# Varying a minibinder against GDP-mannose pyrophosphatase

The target was a GDP-mannose pyrophosphatase from the Bacteroidota/Chlorobiota group of bacteria, possibly represented here by a single domain.

Target sequence: MHNDPKPWKTLESIYLHRRPWLTMRQDRVQLANGNTIDDFYVWEYPPWLNIIALTPDEQIILIRQYRHGIGKVLFELPAGVHDRAGESLLQGAQRELLEETGYGGGQWHEWMQLSPNPALQNNISYTFLALGVEKISSQRLDATEEITIHPVSPGEAREIIENGEMLQALHVAPIMKYLLSR

The binding site lay across several strands and their neighbouring loops, and a 63-residue minibinder met it with two helices.

Starting binder sequence: MTKLEKLQLMKAEVEAQAAEVRAEYEAKGNPTEEDRADYESHMEEAEELMELLDRLIERAEAQ

Predicted starting complex, target first:
């Protein structure tokens, strides 16, 4: 396609703030028309991880957690941040599932990649599909985490989404992909 | 999204993360000295970043 928008050329990047939890980058970029923007700001985040975990009897492991930004307790996938050196994305996803829910094992597949907000931040949310997981330990939550575990059927998951009880778009999309693929 | 709107969203994110860190620290029953030092360091860094964002926001508003 000859008329597609062209990527900008990054001429320089500097870090205005660089901490594990908050990283802000300023780019100088050249647009397709040759003009420059000297101060394009980007958040840098590590990869985010989500898990669609299915028991042998096809129950999807959802969690419920309070999200103060919205002021509600919501259904979500087990999820976390990939920020440990030496861990693969898969290993991180397995660890997050185990810590938050006690489920492990099963057969794992890369499922979906989504940008949380491509206009602002550089990271990708990676969803894995884990088939045949079983509960193999108790939860190992951080002191401030309060997470309850909710195995649901695919039909119940659809109803939860249709009723607006899951608001995290990064979780809704891969679940809907799964529901459409079955 | 305008540059000003982006900077304002970035500041709101810093404020939200700082509020979350404070809530997590306050929920600890028996915080250690390391917990307190980590909390204080995080809050100082958030304040520095918010001051930077305030300057960038003011500059963008003047344009």
């Amino acid at each position: 396609m000859h008329n597609d928008p062209k990527p900008w050329k990054t001429l320089e990047s500097i870090y205005l703030h660089r901490r594990p939890w908050l990283t802000m980058r300023q780019d100088r970029v050249q647009l397709a028309n040759g003009n420059t923007i000297d101060d394009f700001y980007v958040w840098e985040y590590p990869p985010w991880l989500n898990i669609i975990a299915l028991t042998p009897d096809e129950q999807i492991i959802l969690i419920r957690q309070y999200r103060h930004g919205i002021g509600k307790v919501l259904f979500e996938l087990p999820a976390g941040v990939h920020d440990r050196a030496g861990e693969s994305l898969l290993q991180g996803a397995q660890r997050e599932l185990l810590e938050e829910t006690g489920y492990g094992g099963g057969q794992w597949h890369e499922w979906m990649q989504l940008s949380p907000n491509p206009a602002l931040q550089n990271n990708i949310s990676y969803t894995f599909l884990a088939l045949g997981v079983e509960k193999i330990s108790s939860q190992r939550l951080d002191a401030t985490e309060e997470i309850t575990i909710h195995p649901v059927s695919p039909g119940e998951a659809r109803e939860i989404i249709e009723n607006g009880e899951m608001l995290q778009a990064l979780h809704v999309a891969p679940i809907m992909k799964y529901l459409l693929s079955r | 999204m305008t540059k000003l709107e982006k900077l304002q969203l970035m500041k709101a994110e810093v404020e939200a993360q700082a509020a979350e860190v404070r809530a997590e620290y306050e929920a600890k029953g028996n915080p250690t000295e390391e917990d307190r030092a980590d909390y204080e360091s995080h809050m100082e860094e958030a304040e520095e970043l918010m001051e930077l964002l305030d300057r960038l926001i003011e500059r963008a508003e003047a344009q």

On the target, the strands supplied nonpolar and aromatic side chains, including L16, L22, M24, Y41 and W43, along with the more polar H17 and R19. The loops added W21, D39, Y45, A119, L120 and T144.

All structures and effects described here came from computation, with nothing measured in the laboratory. Each trial was compared with the parent sequence, meaning the best design up to that point.

## Trial 1: E24S

Binder E24, in the first helix, rested against target T144. Shortening it to serine left predicted affinity about the same. The serine hardly reached T144, which suggested that this contact contributed little. The parent sequence was retained.

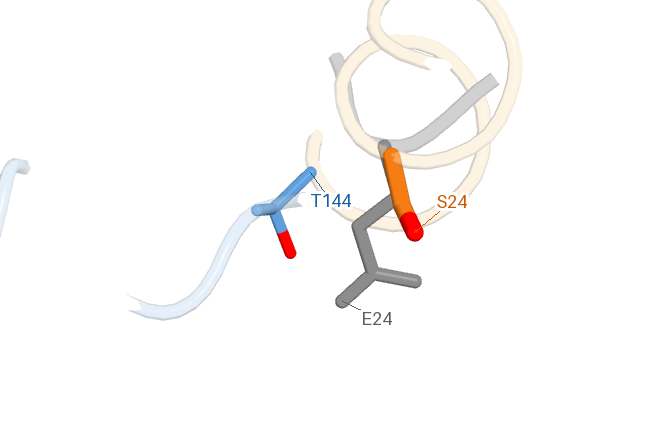
E24S beside target T144, with the old side chain in gray, the new one in orange and target residues in blue. Each close-up shows one of several predicted models, with close polar atoms joined by dashes; the text follows the consensus of the predictions, so the two can differ.

## Trial 2: E45Q

In the second helix, binder E45 formed a salt bridge with target R19 and a hydrogen bond with target W21. With neutral glutamine in its place, the modelled interface was about as good, and the substitution was not kept. Glutamine still touched both residues, while binder E48 took up a salt bridge with R19, possibly compensating for the lost charge.

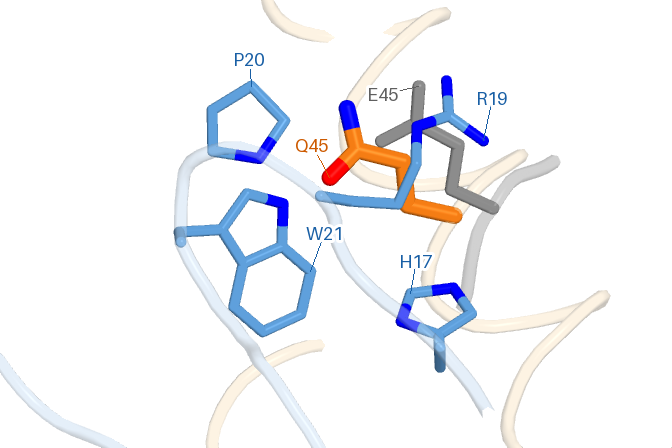
E45Q with target H17, R19, P20 and W21.

## Trial 3: K6L

Leucine replaced binder K6, which lay against target Y41 and L120 and hydrogen-bonded to the target backbone at Y41 and A119. Predicted affinity decreased, so lysine stayed. Leucine preserved the packing, but its side chain cannot donate hydrogen bonds, and losing those links to the backbone was the likely cost.

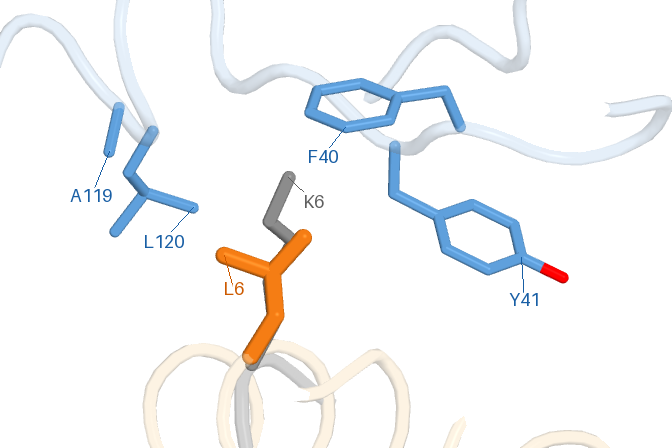
K6L with target F40, Y41, A119 and L120.

## Trial 4: H42Y

Binder H42, which leaned on target W21 from the second helix, became tyrosine. The variant was expected to bind about as well as the parent sequence and was set aside. Tyrosine also met W21, so one ring apparently stood in for the other without adding much.

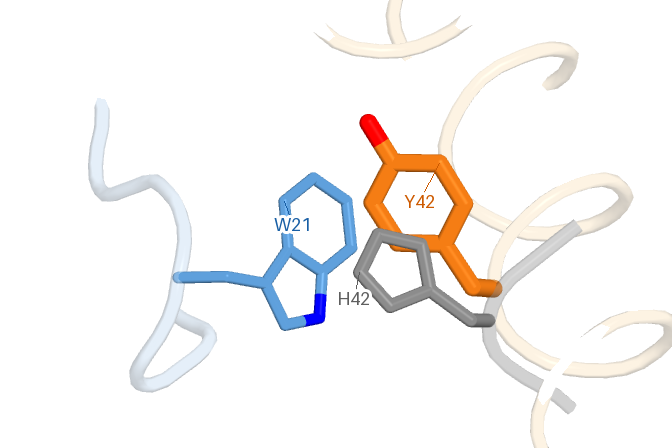
H42Y next to target W21.

## Trial 5: L52I

Further along the second helix, binder L52 touched target L16 and was exchanged for its isomer, isoleucine. The modelled interface improved, and this variant became the parent sequence.

Isoleucine reached target H17 as well as L16. Binder E45 also gained contacts with H17, and binder E13 formed a hydrogen bond to target W43, although some contacts with target W21 and V42 disappeared. Branching closer to the backbone may have let the helix sit better against the strand.

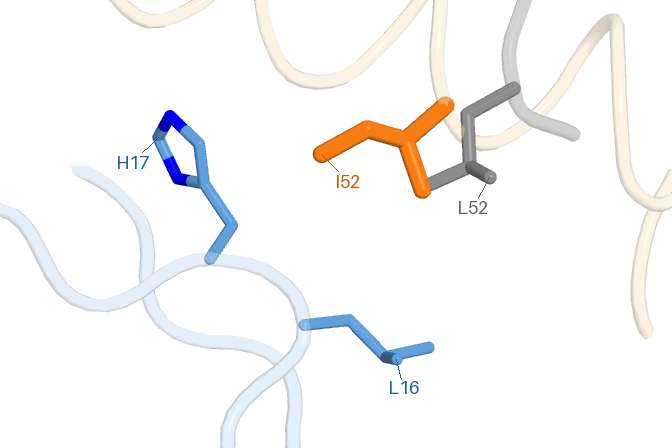
L52I with target L16 and H17.

## Trial 6: Q17K

Binder Q17, in the first helix, lay against target L22. With lysine there, predicted affinity increased, and the substitution was carried forward.

Lysine contacted target W21, L22 and Y45, and binder V21 also came to rest on W21. Lysine carries its charge at the end of a long hydrocarbon stem, and both parts can interact favorably with aromatic rings, which plausibly suited this patch.

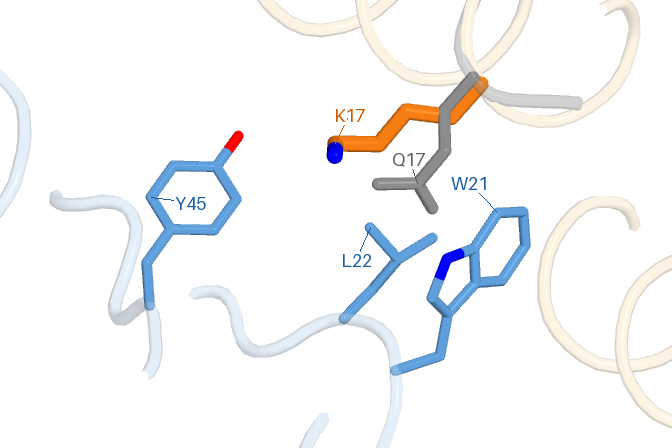
Q17K with target W21, L22 and Y45.

## Trial 7: K17Q and A46Y

Binder K17, which touched target W21, L22 and Y45, returned to glutamine, while binder A46, which only grazed W21, became tyrosine. The result was expected to be a weaker binder, and neither substitution was kept.

Glutamine hydrogen-bonded to target Y45 but lacked the lysine's packing, and the new tyrosine met target L22. The lost packing may have mattered, though this trial alone could not separate the two substitutions.

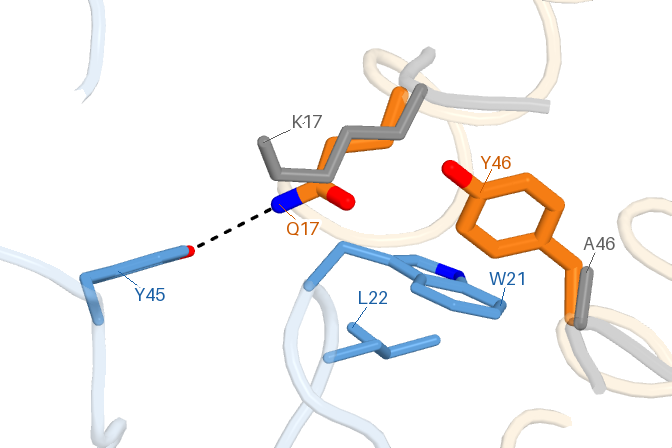
K17Q and A46Y with target W21, L22 and Y45.

## Trial 8: H42L

Leucine took the place of binder H42, against target W21. Predicted affinity was essentially unchanged, and histidine remained. Leucine made the same contact, suggesting that touching this tryptophan did not require a ring.

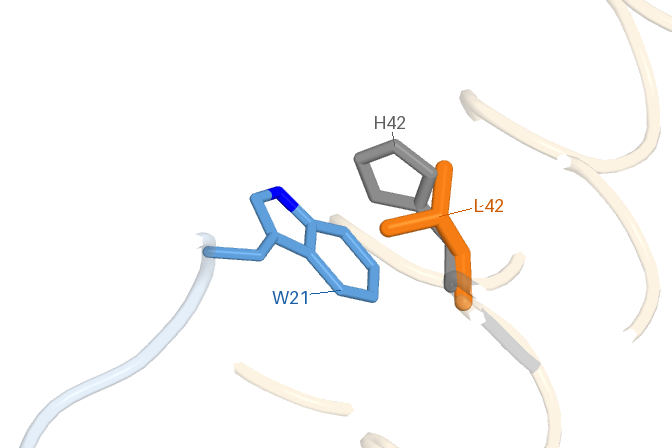
H42L beside target W21.

## Trial 9: K6R and E24Q

Two first-helix positions changed together. Binder K6, then touching target Y41 and L120 and hydrogen-bonding to the Y41 backbone, became arginine. Binder E24, against target T144, became glutamine. Predicted affinity increased, and both substitutions entered the parent sequence.

Arginine lay against target F40 and L120 and bonded to the backbone of both Y41 and A119. Glutamine scarcely touched T144, which binder K28 now contacted. Arginine's broad guanidinium group can donate hydrogen bonds in several directions, an appealing explanation, but neither substitution was tested alone.

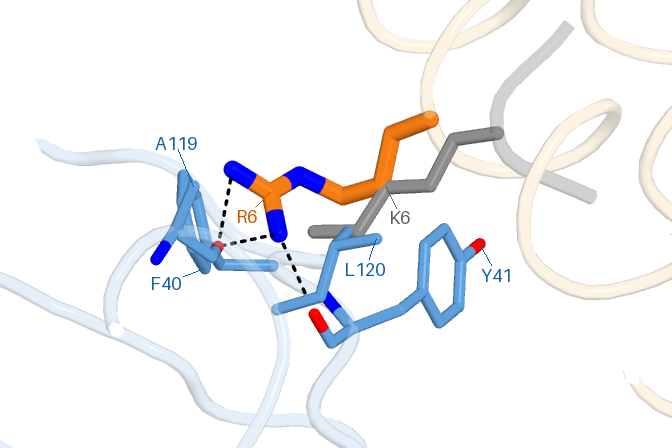
K6R with target F40, Y41, A119 and L120.

## Trial 10: L56W

Binder L56, late in the second helix, sat against target Y41 and was enlarged to tryptophan. The modelled interface deteriorated sharply, and leucine stayed. The binder could no longer be placed reliably on the target, leaving no new contacts to interpret. The bulky indole may simply not have fitted.

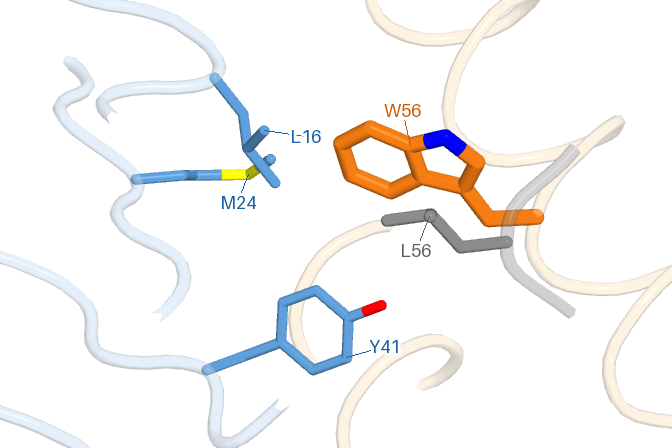
L56W with target L16, M24 and Y41.

## Trial 11: K17Q

Binder K17, still lying across target W21, L22 and Y45, was changed to glutamine on its own. Predicted affinity decreased, so lysine was retained. Glutamine touched W21 and hydrogen-bonded to Y45 but missed L22. Together with trial 6, this suggested that lysine's broader contact was worth more here than the added hydrogen bond.

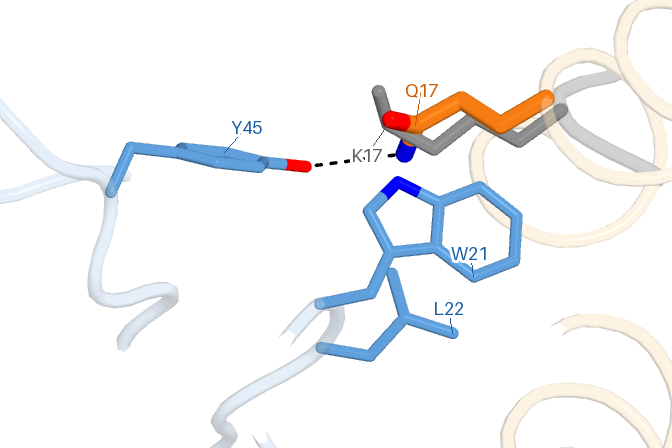
K17Q with target W21, L22 and Y45.

## Trial 12: M10I

From the first helix, binder M10 reached target M24, Y41, V42 and W43. Substituting isoleucine gave what was expected to be a much weaker binder, and the variant was dropped.

Isoleucine kept M24 and W43 but lost Y41 and V42, and binder E13 lost its hydrogen bond to target Y45. Both side chains are hydrophobic, so the difference probably lay in shape: long, flexible methionine could spread across a surface that the shorter, branched residue could not.

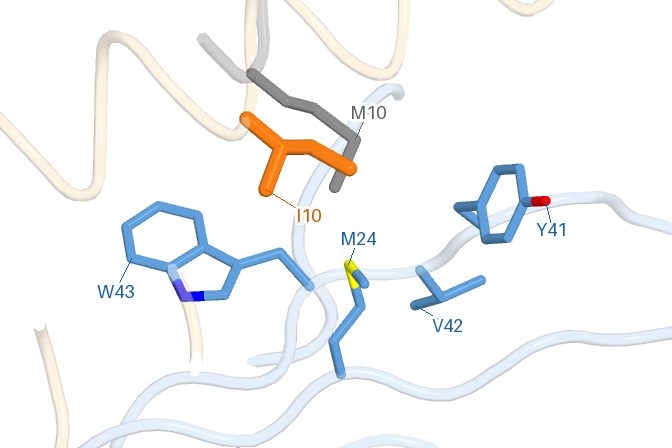
M10I with target M24, Y41, V42 and W43.

## Trial 13: R6F and E45F

Phenylalanine replaced two charged binder residues. R6 had touched target F40 and L120 and bonded to the backbone of Y41 and A119. E45 had touched target H17, R19 and W21, with hydrogen bonds to H17 and the L22 backbone. Predicted affinity decreased steeply, and both substitutions were discarded.

No dependable model of the complex emerged. Phenylalanine could supply none of those side-chain hydrogen bonds, a plausible cause, although the damage could not be assigned to either position.

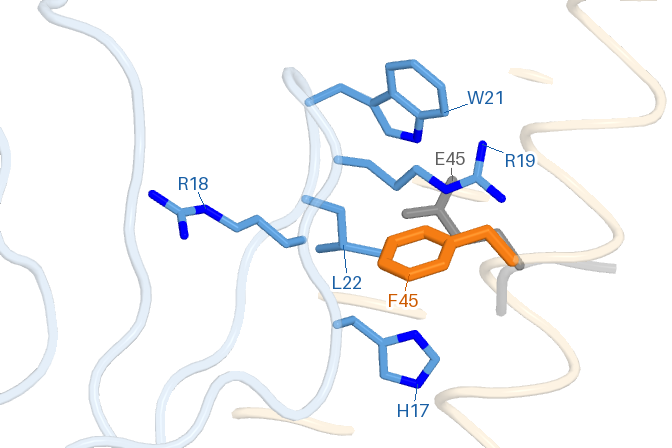
E45F with target H17, R18, R19, W21 and L22.

## Trial 14: L53P

Binder L53, which met target M24 from within the second helix, became proline. This variant was expected to be a far weaker binder and was not kept. Its position on the target was too uncertain to describe. Proline lacks the backbone hydrogen that a helix needs, so it probably distorted the helix as well as removing a nonpolar contact.

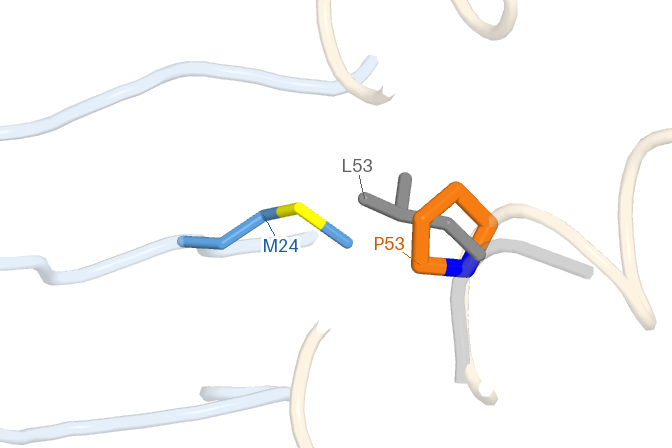
L53P near target M24.

## Trial 15: H42L

Binder H42 still rested on target W21 when leucine was tried again, now in a parent sequence carrying K6R and E24Q. The modelled interface was neither clearly better nor worse, and histidine stayed. As in trial 8, leucine preserved the W21 contact and seemed an even trade.

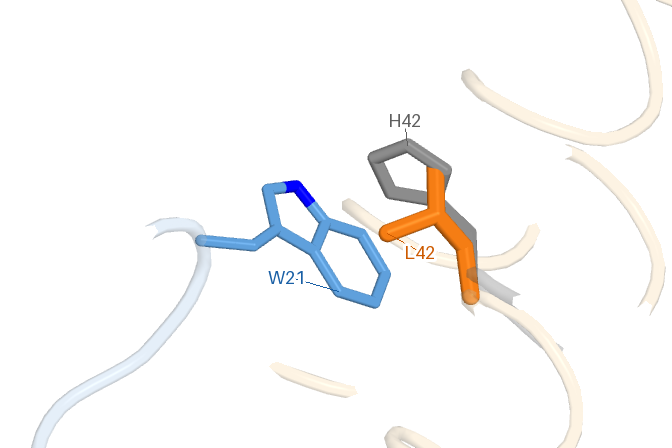
H42L with target W21.

## Trial 16: H42F

The same binder histidine, against target W21, was next exchanged for phenylalanine. A large decrease in predicted affinity followed, leaving the parent sequence in place.

Phenylalanine touched target W21 and L22, while binder K17 lost contact with both, so the new ring may have displaced the lysine. Size alone was an incomplete explanation, since tyrosine had been tolerated in trial 4, though that was before the binder carried K17.

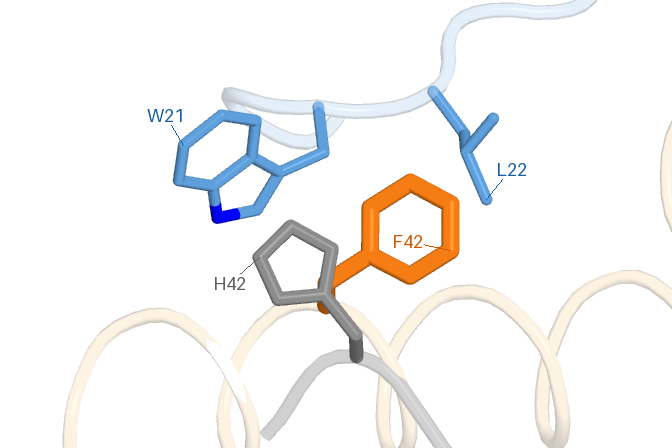
H42F with target W21 and L22.

## Trial 17: L7F

Binder L7, in the first helix, lay against target Y41 and was changed to phenylalanine. The modelled interface deteriorated markedly, and leucine was retained.

The ring still touched Y41, but binder K3, K17 and K28 lost their packing against target Y41, Y45 and T144, respectively. The extra bulk may have shifted the helix, although these contacts only partly explained so large an effect.

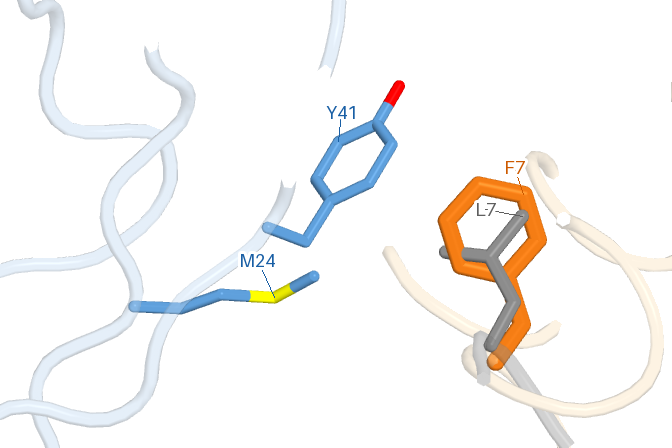
L7F with target M24 and Y41.

## The final design

The best design was the parent sequence established in trial 9, carrying K6R, Q17K, E24Q and L52I. It was expected to be a much stronger binder than the starting sequence, and its interface was modelled with confidence.

Final binder sequence: MTKLERLQLMKAEVEAKAAEVRAQYEAKGNPTEEDRADYESHMEEAEELMEILDRLIERAEAQ

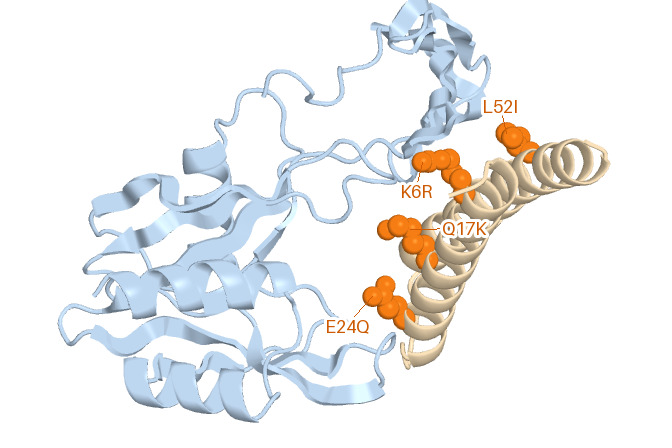
The whole final complex, with the target in pale blue, the binder in pale orange and side chains that differ from the start as orange spheres.

## What this target wants from a binder

The predictions favored a closely fitted nonpolar core over target L22, M24, Y41 and W43. Flexible methionine at binder position 10 spanned much of it, supported by valine at 14 and leucines at 7, 49, 53 and 56. Isoleucine was preferred to leucine at 52, beside target L16.

Around that core, they favored long, positively charged side chains: a hydrogen-bond donor at binder position 6 to reach the target backbone (arginine in the best design), and lysine at 17 to lie across target W21, L22 and Y45. Binder position 45 accepted glutamate or glutamine, 24 tolerated serine, and 42 did about equally well with histidine or leucine.

The predictions argued against larger aromatic residues at binder positions 7 and 56, isoleucine at 10, leucine at 6 and proline within the second helix. They also disfavored phenylalanine at 42 alongside binder K17, and paired phenylalanines in place of the hydrogen-bonding residues at 6 and 45.